The target is a bacterial pyridoxamine 5'-phosphate oxidase N-terminal domain-containing protein.

Target sequence: MISDQLVEFLHGPSFLHLGTRDADLRPAHTAAVGAVAHDDRRTVTVFVPAARAGRALEHLRQNGRVALGAGQMSHEAYQFKGTFLSSRPTDEADIARQEAFRLRFLDSLRQGYPEEIARPLSLGFAYRPGVAITFRVEEIFRQTPGPGAGEKLA

Starting nanobody, numbered sequentially along the chain: QVQLQESGGGLVQAGGSLRLTCALSERVSSVTVLGWFRQPPGKEREFVASLFEPYEIIHYTDSVKGRFTISRDNAENTLYLQMNSLKTEDTAVYYCAAFDLMRRYGGEPAKYWGQGTQVTVSS

Computed backbone of the complex, before any changes:
Amino acid sequence: MISDQLVEFLHGPSFLHLGTRDADLRPAHTAAVGAVAHDDRRTVTVFVPAARAGRALEHLRQNGRVALGAGQMSHEAYQFKGTFLSSRPTDEADIARQEAFRLRFLDSLRQGYPEEIARPLSLGFAYRPGVAITFRVEEIFRQTPGPGAGEKLA
Amino acid sequence: QVQLQESGGGLVQAGGSLRLTCALSERVSSVTVLGWFRQPPGKEREFVASLFEPYEIIHYTDSVKGRFTISRDNAENTLYLQMNSLKTEDTAVYYCAAFDLMRRYGGEPAKYWGQGTQVTVSS
Repeated sequence: MISDQLVEFLHGPSFLHLGTRDADLRPAHTAAVGAVAHDDRRTVTVFVPAARAGRALEHLRQNGRVALGAGQMSHEAYQFKGTFLSSRPTDEADIARQEAFRLRFLDSLRQGYPEEIARPLSLGFAYRPGVAITFRVEEIFRQTPGPGAGEKLA
Repeated sequence: QVQLQESGGGLVQAGGSLRLTCALSERVSSVTVLGWFRQPPGKEREFVASLFEPYEIIHYTDSVKGRFTISRDNAENTLYLQMNSLKTEDTAVYYCAAFDLMRRYGGEPAKYWGQGTQVTVSS
């Protein structure tokens, strides 16, 4: 389901947004601070700050529909849609992954922006305490602007 | 392309307050950093404040922390800088800026600047 290229993309310096919706189809978007594609190439865990996870978790318990948007400064972007499986507080291994993600993001920002912009943005990926939200990926779409935008890849 | 226009500058006595407004010509993406910079007389443009709402990140340069507040009105498509307890050192041309972190022109990151508004603080 998830190709090697998309696994590397998810683990790269990506802007991550978790999309959910209530029973009236009203959307909520929750900024995320790291993601992990599991070895089964179907399951993704995404990390969100606990302070901002409440609405997303309520939506997911109601209908289980998840969309993860991922984009990078290269303009490359994808959407991973699927079904909620579980959530848990982040653990020590998750925190280590979030720190590695934060450092990769800082390095990417420094290539295009001064320290006064890059450093505060990078610090936003160090939110604690966090929630790990796991979902099964069922569909993957290209969201990169231009030809092929919206194309189903899997 | 988004265009930015500052207003609200002027002459004010030390200790006074001003509110700067930056009108954005269109909505910006959720991966856009909004900010304020200033250029004091005879000096290079310097960072003042930034706002990145999706992650609730706000940052101020040390010299204005506690005195200046950056905020945004999404409905009015407007960025603000509330400047209190003004000092003569705050005299500068103030610029609003937008940085779209996922947009590039000719391989360079997209950076949009206003034309600036003069703030002069007299003793």

All structures and binding effects here are computed and would need experiments to confirm them.

## Variant 1: two glycines

Problem: In the binder's CDR3 loop, E108 has no lasting target contact, while P109 rests against target G112 and Y113. What does E108G/P109G do?

Solution: Predicted affinity increases, making this the best design so far. The glycines only graze target G112 and Y113, but the binder repositions: its F52 trades target L121 for F105, and its F47 moves onto target P120. Added loop flexibility may allow a better fit.

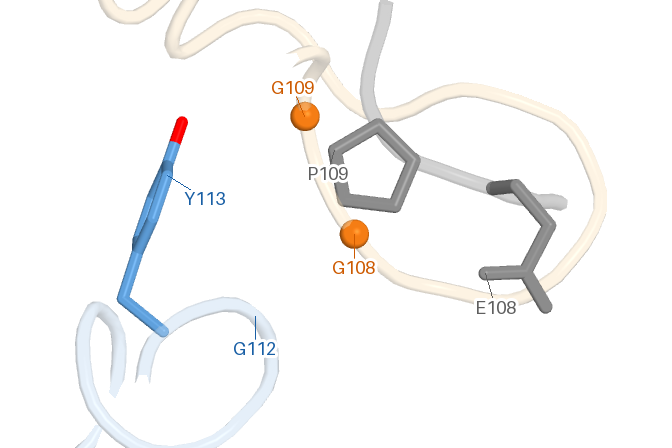
E108G/P109G beside target G112 and Y113, with old side chains gray, new ones orange and target residues blue. These views use one predicted model apiece and draw its polar contacts as dashes; the text goes by what most predictions agree on, which may be fewer bonds.

## Variant 2: positions 100 and 103

Problem: Binder D100 shares a backbone hydrogen bond with target Y113, and binder R103 hydrogen-bonds with target M73, H75, S108 and Q111. How does D100L/R103W fare?

Solution: It ranks worse. L100 and W103 merely brush target Y113 and H75, respectively. Losing the hydrogen bonds probably outweighs anything the hydrophobic side chains offer.

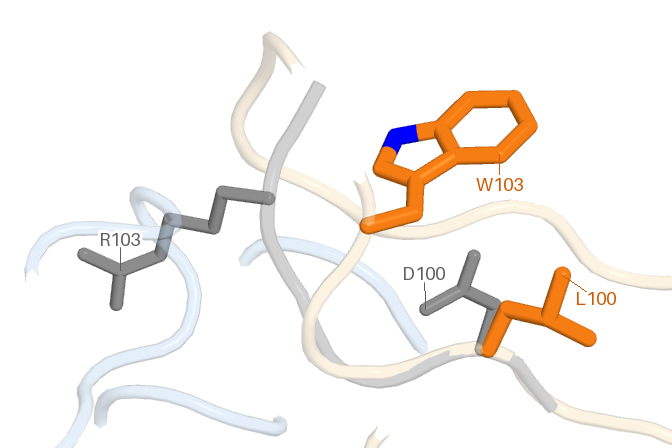
D100L/R103W, with the old binder laid onto the new pose.

## Variant 3: position 99

Problem: Binder F99 in CDR3 sits against target Y113, I117 and L121. What happens with F99I?

Solution: Computed binding goes down sharply, and no reliable bound arrangement emerges. Isoleucine is also hydrophobic, but its shorter, branched shape probably cannot cover this patch as the flat ring does.

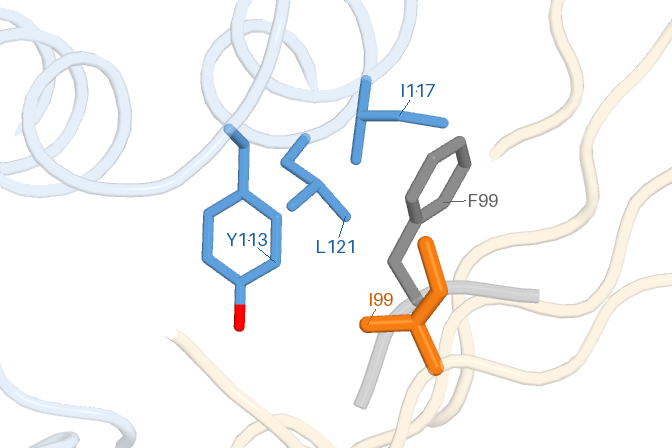
F99I with target Y113, I117 and L121.

## Variant 4: positions 57 and 108

Problem: Binder I57 in CDR2 contacts target A31, G124 and F125, while binder G108 skims target G112. What is the effect of I57D/G108R?

Solution: The predicted effect is strongly negative, and the complex cannot be modelled with confidence. Burying aspartate's charge against a nonpolar patch is a plausible cause, though the arginine may contribute.

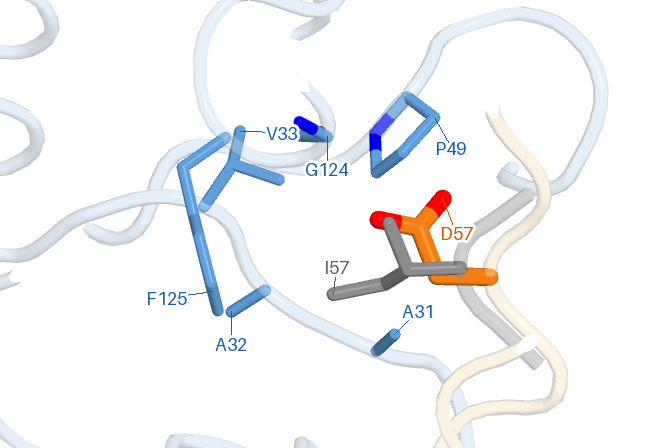
I57D near target A31, V33, G124 and F125, with the variant laid onto the earlier design's pose.

## Variant 5: position 110

Problem: Binder A110 lies in faint contact with target Y113. What does adding a hydroxyl through A110S do?

Solution: Computed binding goes up, and A110S joins the best design so far. Serine touches target Y113 just as lightly, so the contacts do not explain the gain.

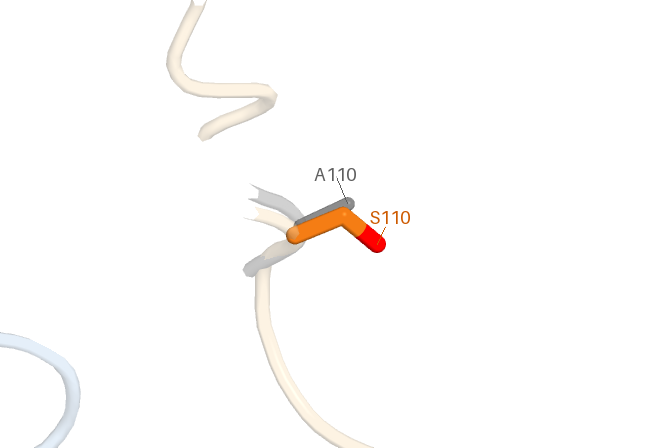
A110S on the binder.

## Variant 6: positions 110 and 111

Problem: Binder S110 grazes target Y113, and binder K111 lies against the same residue. How does S110Y/K111P compare?

Solution: Predicted affinity decreases greatly. Both new residues only brush target Y113, which gains a backbone hydrogen bond with binder G109 but loses its bond with binder D100 and its packing with binder L101. A bulky ring beside a rigid proline may distort CDR3.

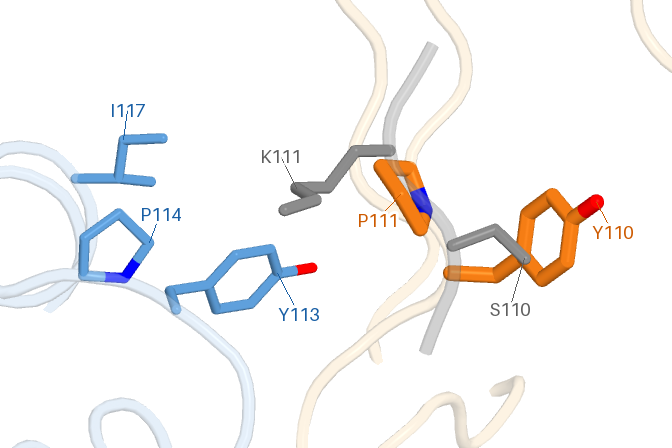
S110Y/K111P with target Y113, P114 and I117.

## Variant 7: position 57

Problem: Binder I57 reaches target A31, G124 and F125. What follows from I57V, which removes a single carbon?

Solution: The variant ranks far worse. Valine keeps target G124 but loses A31 and F125. Together with the aspartate variant, this suggests that the site needs both nonpolar character and isoleucine's reach.

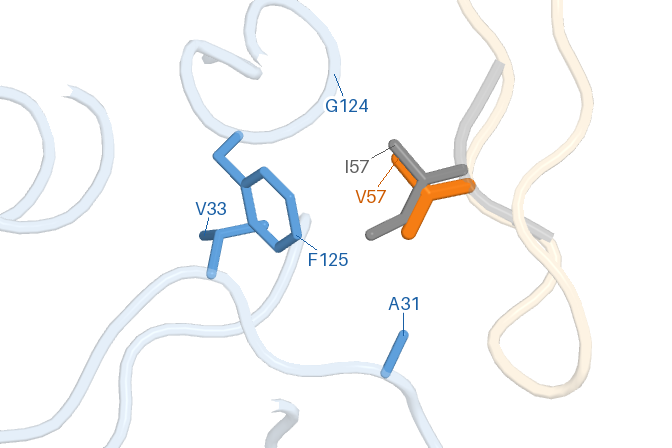
I57V with target A31, V33, G124 and F125.

## Variant 8: valine and glutamate

Problem: Binder S110 has marginal contact with target Y113, while binder K111 leans on it. What does S110V/K111E do?

Solution: Predicted affinity increases, and both mutations enter the best design so far. E111 keeps the packing, and V110 adds a backbone hydrogen bond with target Y113. Further backbone hydrogen bonds join binder G109 to target G112 and binder M102 to target H75, although binder R103 lets go of target M73. The loop may be better seated, but neither mutation can take the credit alone.

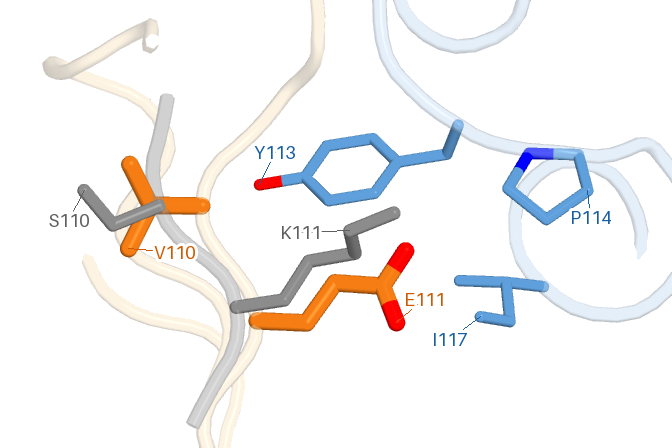
S110V/K111E with target Y113, P114 and I117.

## Variant 9: positions 56 and 111

Problem: Binder E56 in CDR2 just reaches target R52, and binder E111 rests on target Y113. How does E56Y/E111N fare?

Solution: Computed binding goes down a long way. Y56 remains marginal, N111 only skims target Y113 and I117, and binder L101 loses target M73. Asparagine may be too short for the packing, and removing a negative charge near target R52 could also matter.

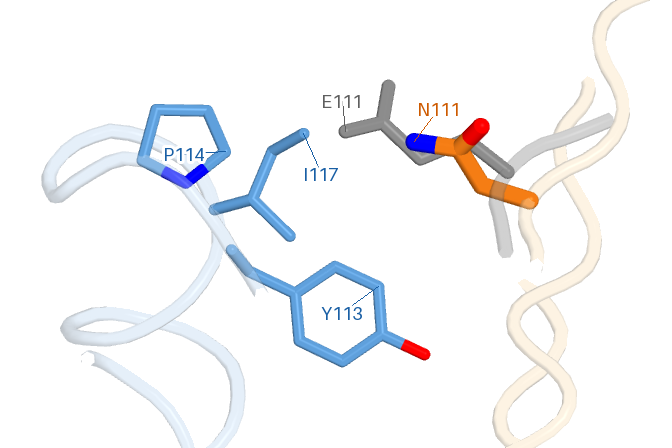
E111N with target Y113, P114 and I117.

## Variant 10: positions 55 and 104

Problem: Binder Y55 in CDR2 covers target F15, L16 and H17, while binder R104 hovers by target M73, S108, Q111 and G112. What comes of Y55W/R104L?

Solution: The predicted effect is large and negative. L104 settles against target M73, G112 and Y113, but W55 loses target L16, and binder M102 loses target F15. The larger ring may fit this strand poorly, or the leucine may displace CDR3.

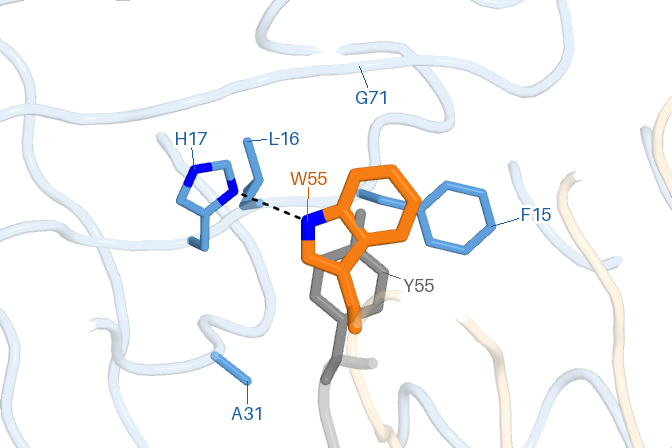
Y55W with target F15, L16, H17, A31 and G71.

## Variant 11: positions 59 and 109

Problem: Binder H59 contacts target L123, and binder G109 forms a hydrogen bond with target G112, backbone to backbone. What does H59Q/G109L change?

Solution: Predicted affinity decreases. Q59 keeps target L123, while L109 presses against target G112 and Y113 without the hydrogen bond. Binder R103 regains target M73, but binder M102 loses its bond with target H75. Leucine's bulk may hinder the backbone's close approach.

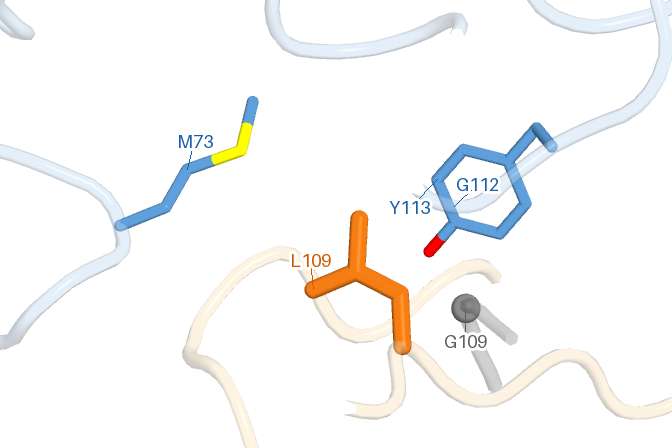
G109L with target M73, G112 and Y113.

## Variant 12: positions 100 and 108

Problem: Binder D100 has a backbone hydrogen bond with target Y113, and binder G108 lightly touches target G112. Where does D100M/G108N rank?

Solution: It ranks much worse. M100 retains the bond, and N108 grazes target Q111 and G112, but binder M102 loses its bond with target H75. Such small contact changes explain little; the aspartate or glycine may help set the loop's shape.

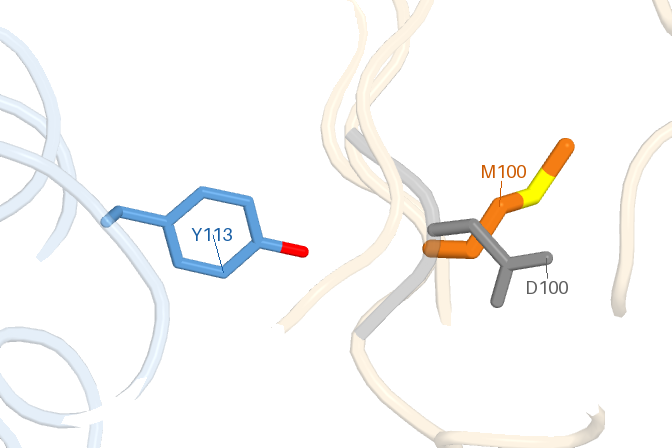
D100M with target Y113.

## Variant 13: positions 54 and 110

Problem: Binder P54 in CDR2 makes no persistent target contact, whereas binder V110 shares a backbone hydrogen bond with target Y113. What does P54S/V110P do?

Solution: Computed binding goes down. S54 brushes target H17, and P110 loses the bond, plausibly because proline has no backbone NH to donate. Binder F52 also loses target F105, and binder I57 loses target A31, so loosening CDR2 may add to the cost.

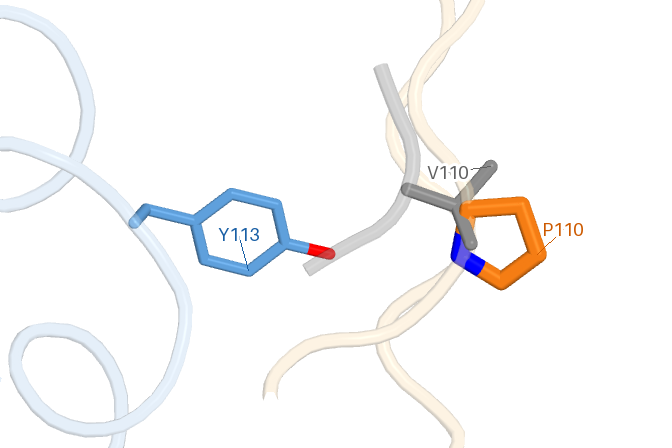
V110P with target Y113.

## Variant 14: positions 108 and 111

Problem: Binder G108 skims target G112, and binder E111 sits against target Y113. What happens when G108E/E111K restores the starting residues?

Solution: Predicted affinity decreases steeply. E108 finds no steady partner, and K111 only grazes target G112 and P114. The binder moves, and its F52 gives up target F105 and F125 for L121. This partly undoes the repositioning in variant 1, suggesting that this end of CDR3 influences how CDR2 sits.

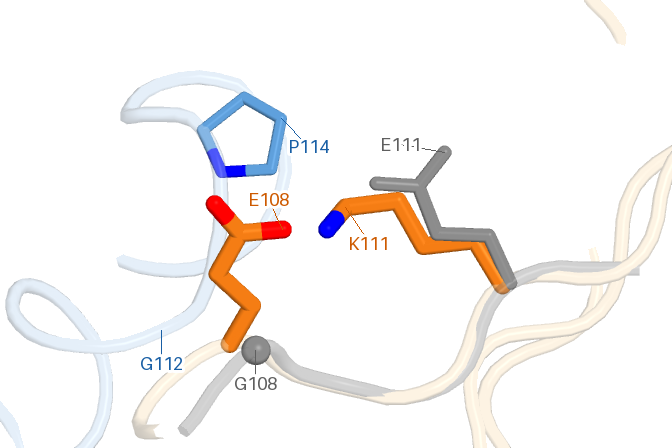
G108E/E111K near target G112 and P114, with the old binder laid onto the new pose.

## Variant 15: positions 104 and 109

Problem: Binder R104 lies loosely by target M73, S108, Q111 and G112, and binder G109 bonds to the backbone of target G112. How does R104K/G109S fare?

Solution: Computed binding is essentially unchanged, and the best design so far stays in place. K104 has no stable target contact, while S109 hydrogen-bonds to the backbone of target G112 and contacts target Y113. Keeping a positive charge at 104 and a small, bonded residue at 109 may be enough.

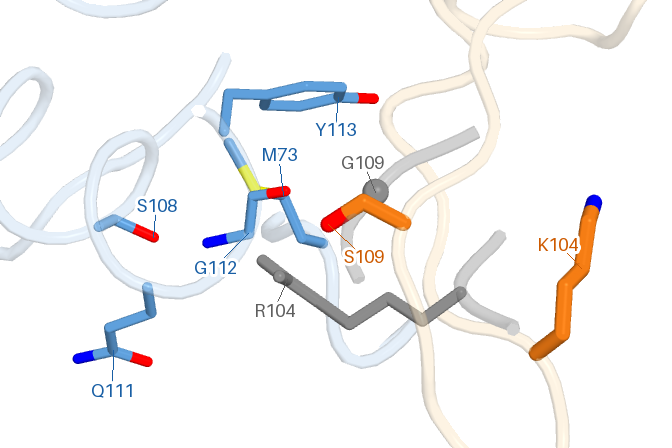
R104K/G109S with target M73, S108, Q111, G112 and Y113.

## Variant 16: positions 52 and 104

Problem: Binder F52 in CDR2 nestles among target F15, F105 and F125, while binder R104 has only glancing contacts around target M73 and G112. What is the effect of F52Y/R104M?

Solution: The predicted effect is sharply negative. M104 contacts target M73 and Y113, but Y52 keeps only target F125, and binder Y55 and I57 lose contacts too. The hydroxyl may disrupt the aromatic cluster. Alternatively, as in variant 10, a hydrophobic residue at 104 may be responsible.

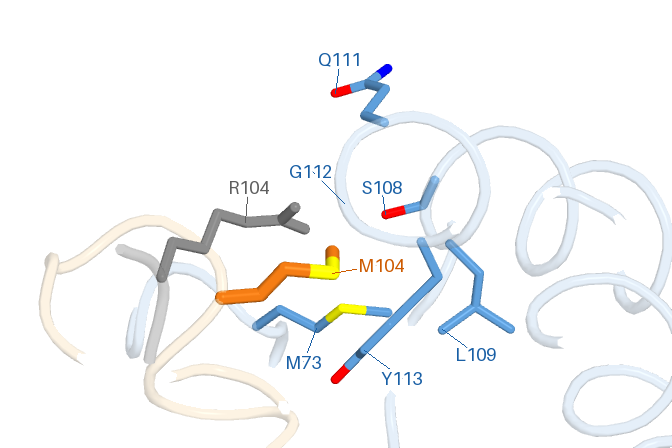
R104M with target M73, S108, L109, Q111, G112 and Y113.

## Variant 17: position 101

Problem: Binder L101 in CDR3 fits between target F15, M73 and Y113. What does L101F do?

Solution: It ranks far worse, with no dependable placement on the target. The rigid ring is probably too large for the space that leucine fills.

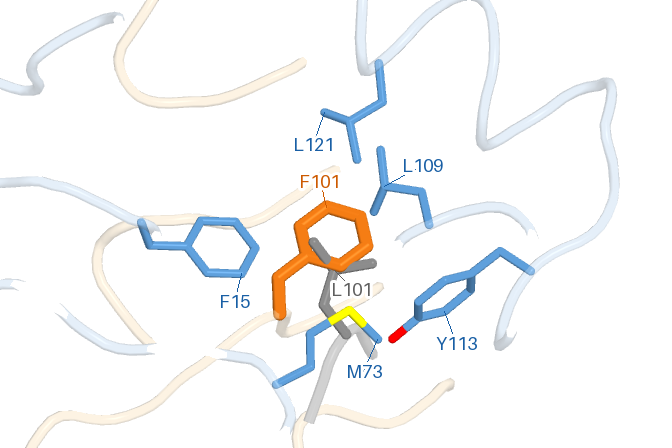
L101F with target F15, M73, L109, Y113 and L121.

## What the predictions favor

The best design overall is variant 8, carrying E108G/P109G/A110V/K111E relative to the start. It ranks far better than the starting nanobody, and its interface is modelled with confidence.

Final sequence: QVQLQESGGGLVQAGGSLRLTCALSERVSSVTVLGWFRQPPGKEREFVASLFEPYEIIHYTDSVKGRFTISRDNAENTLYLQMNSLKTEDTAVYYCAAFDLMRRYGGGGVEYWGQGTQVTVSS

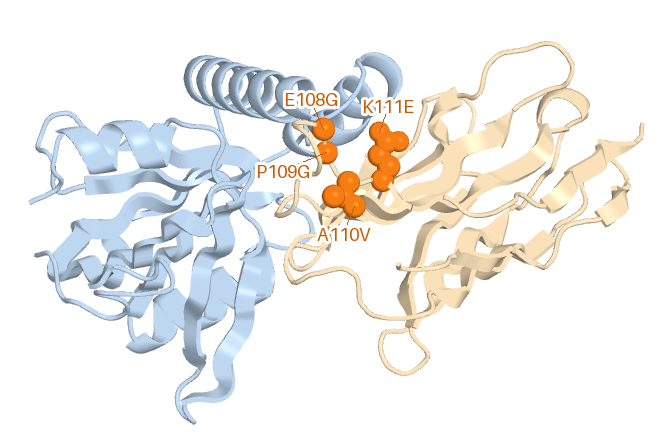
The final complex, with the target pale blue, the binder pale orange and side chains that differ from the start as orange spheres.

The predictions favor closely fitted hydrophobic side chains. Single mutations give the clearest evidence: binder F99 on target Y113, I117 and L121; binder L101 between target F15, M73 and Y113; and binder I57 on target A31, G124 and F125. Even hydrophobic substitutes fare badly at these positions. Paired mutations also support keeping binder F52 in the target's aromatic cluster and binder Y55 on target F15, L16 and H17.

Around target G112 and Y113, the predictions favor a CDR3 that can make backbone hydrogen bonds: glycine at binder 108, glycine or perhaps serine at 109, valine at 110 and glutamate at 111, with D100 retained and binder M102 bonded to target H75.

The changes to avoid, on the less certain evidence of paired mutations, are a charge at binder 57, proline at 109 to 111, bulky residues at 108 to 110, and hydrophobic replacements for binder D100, R103 or R104.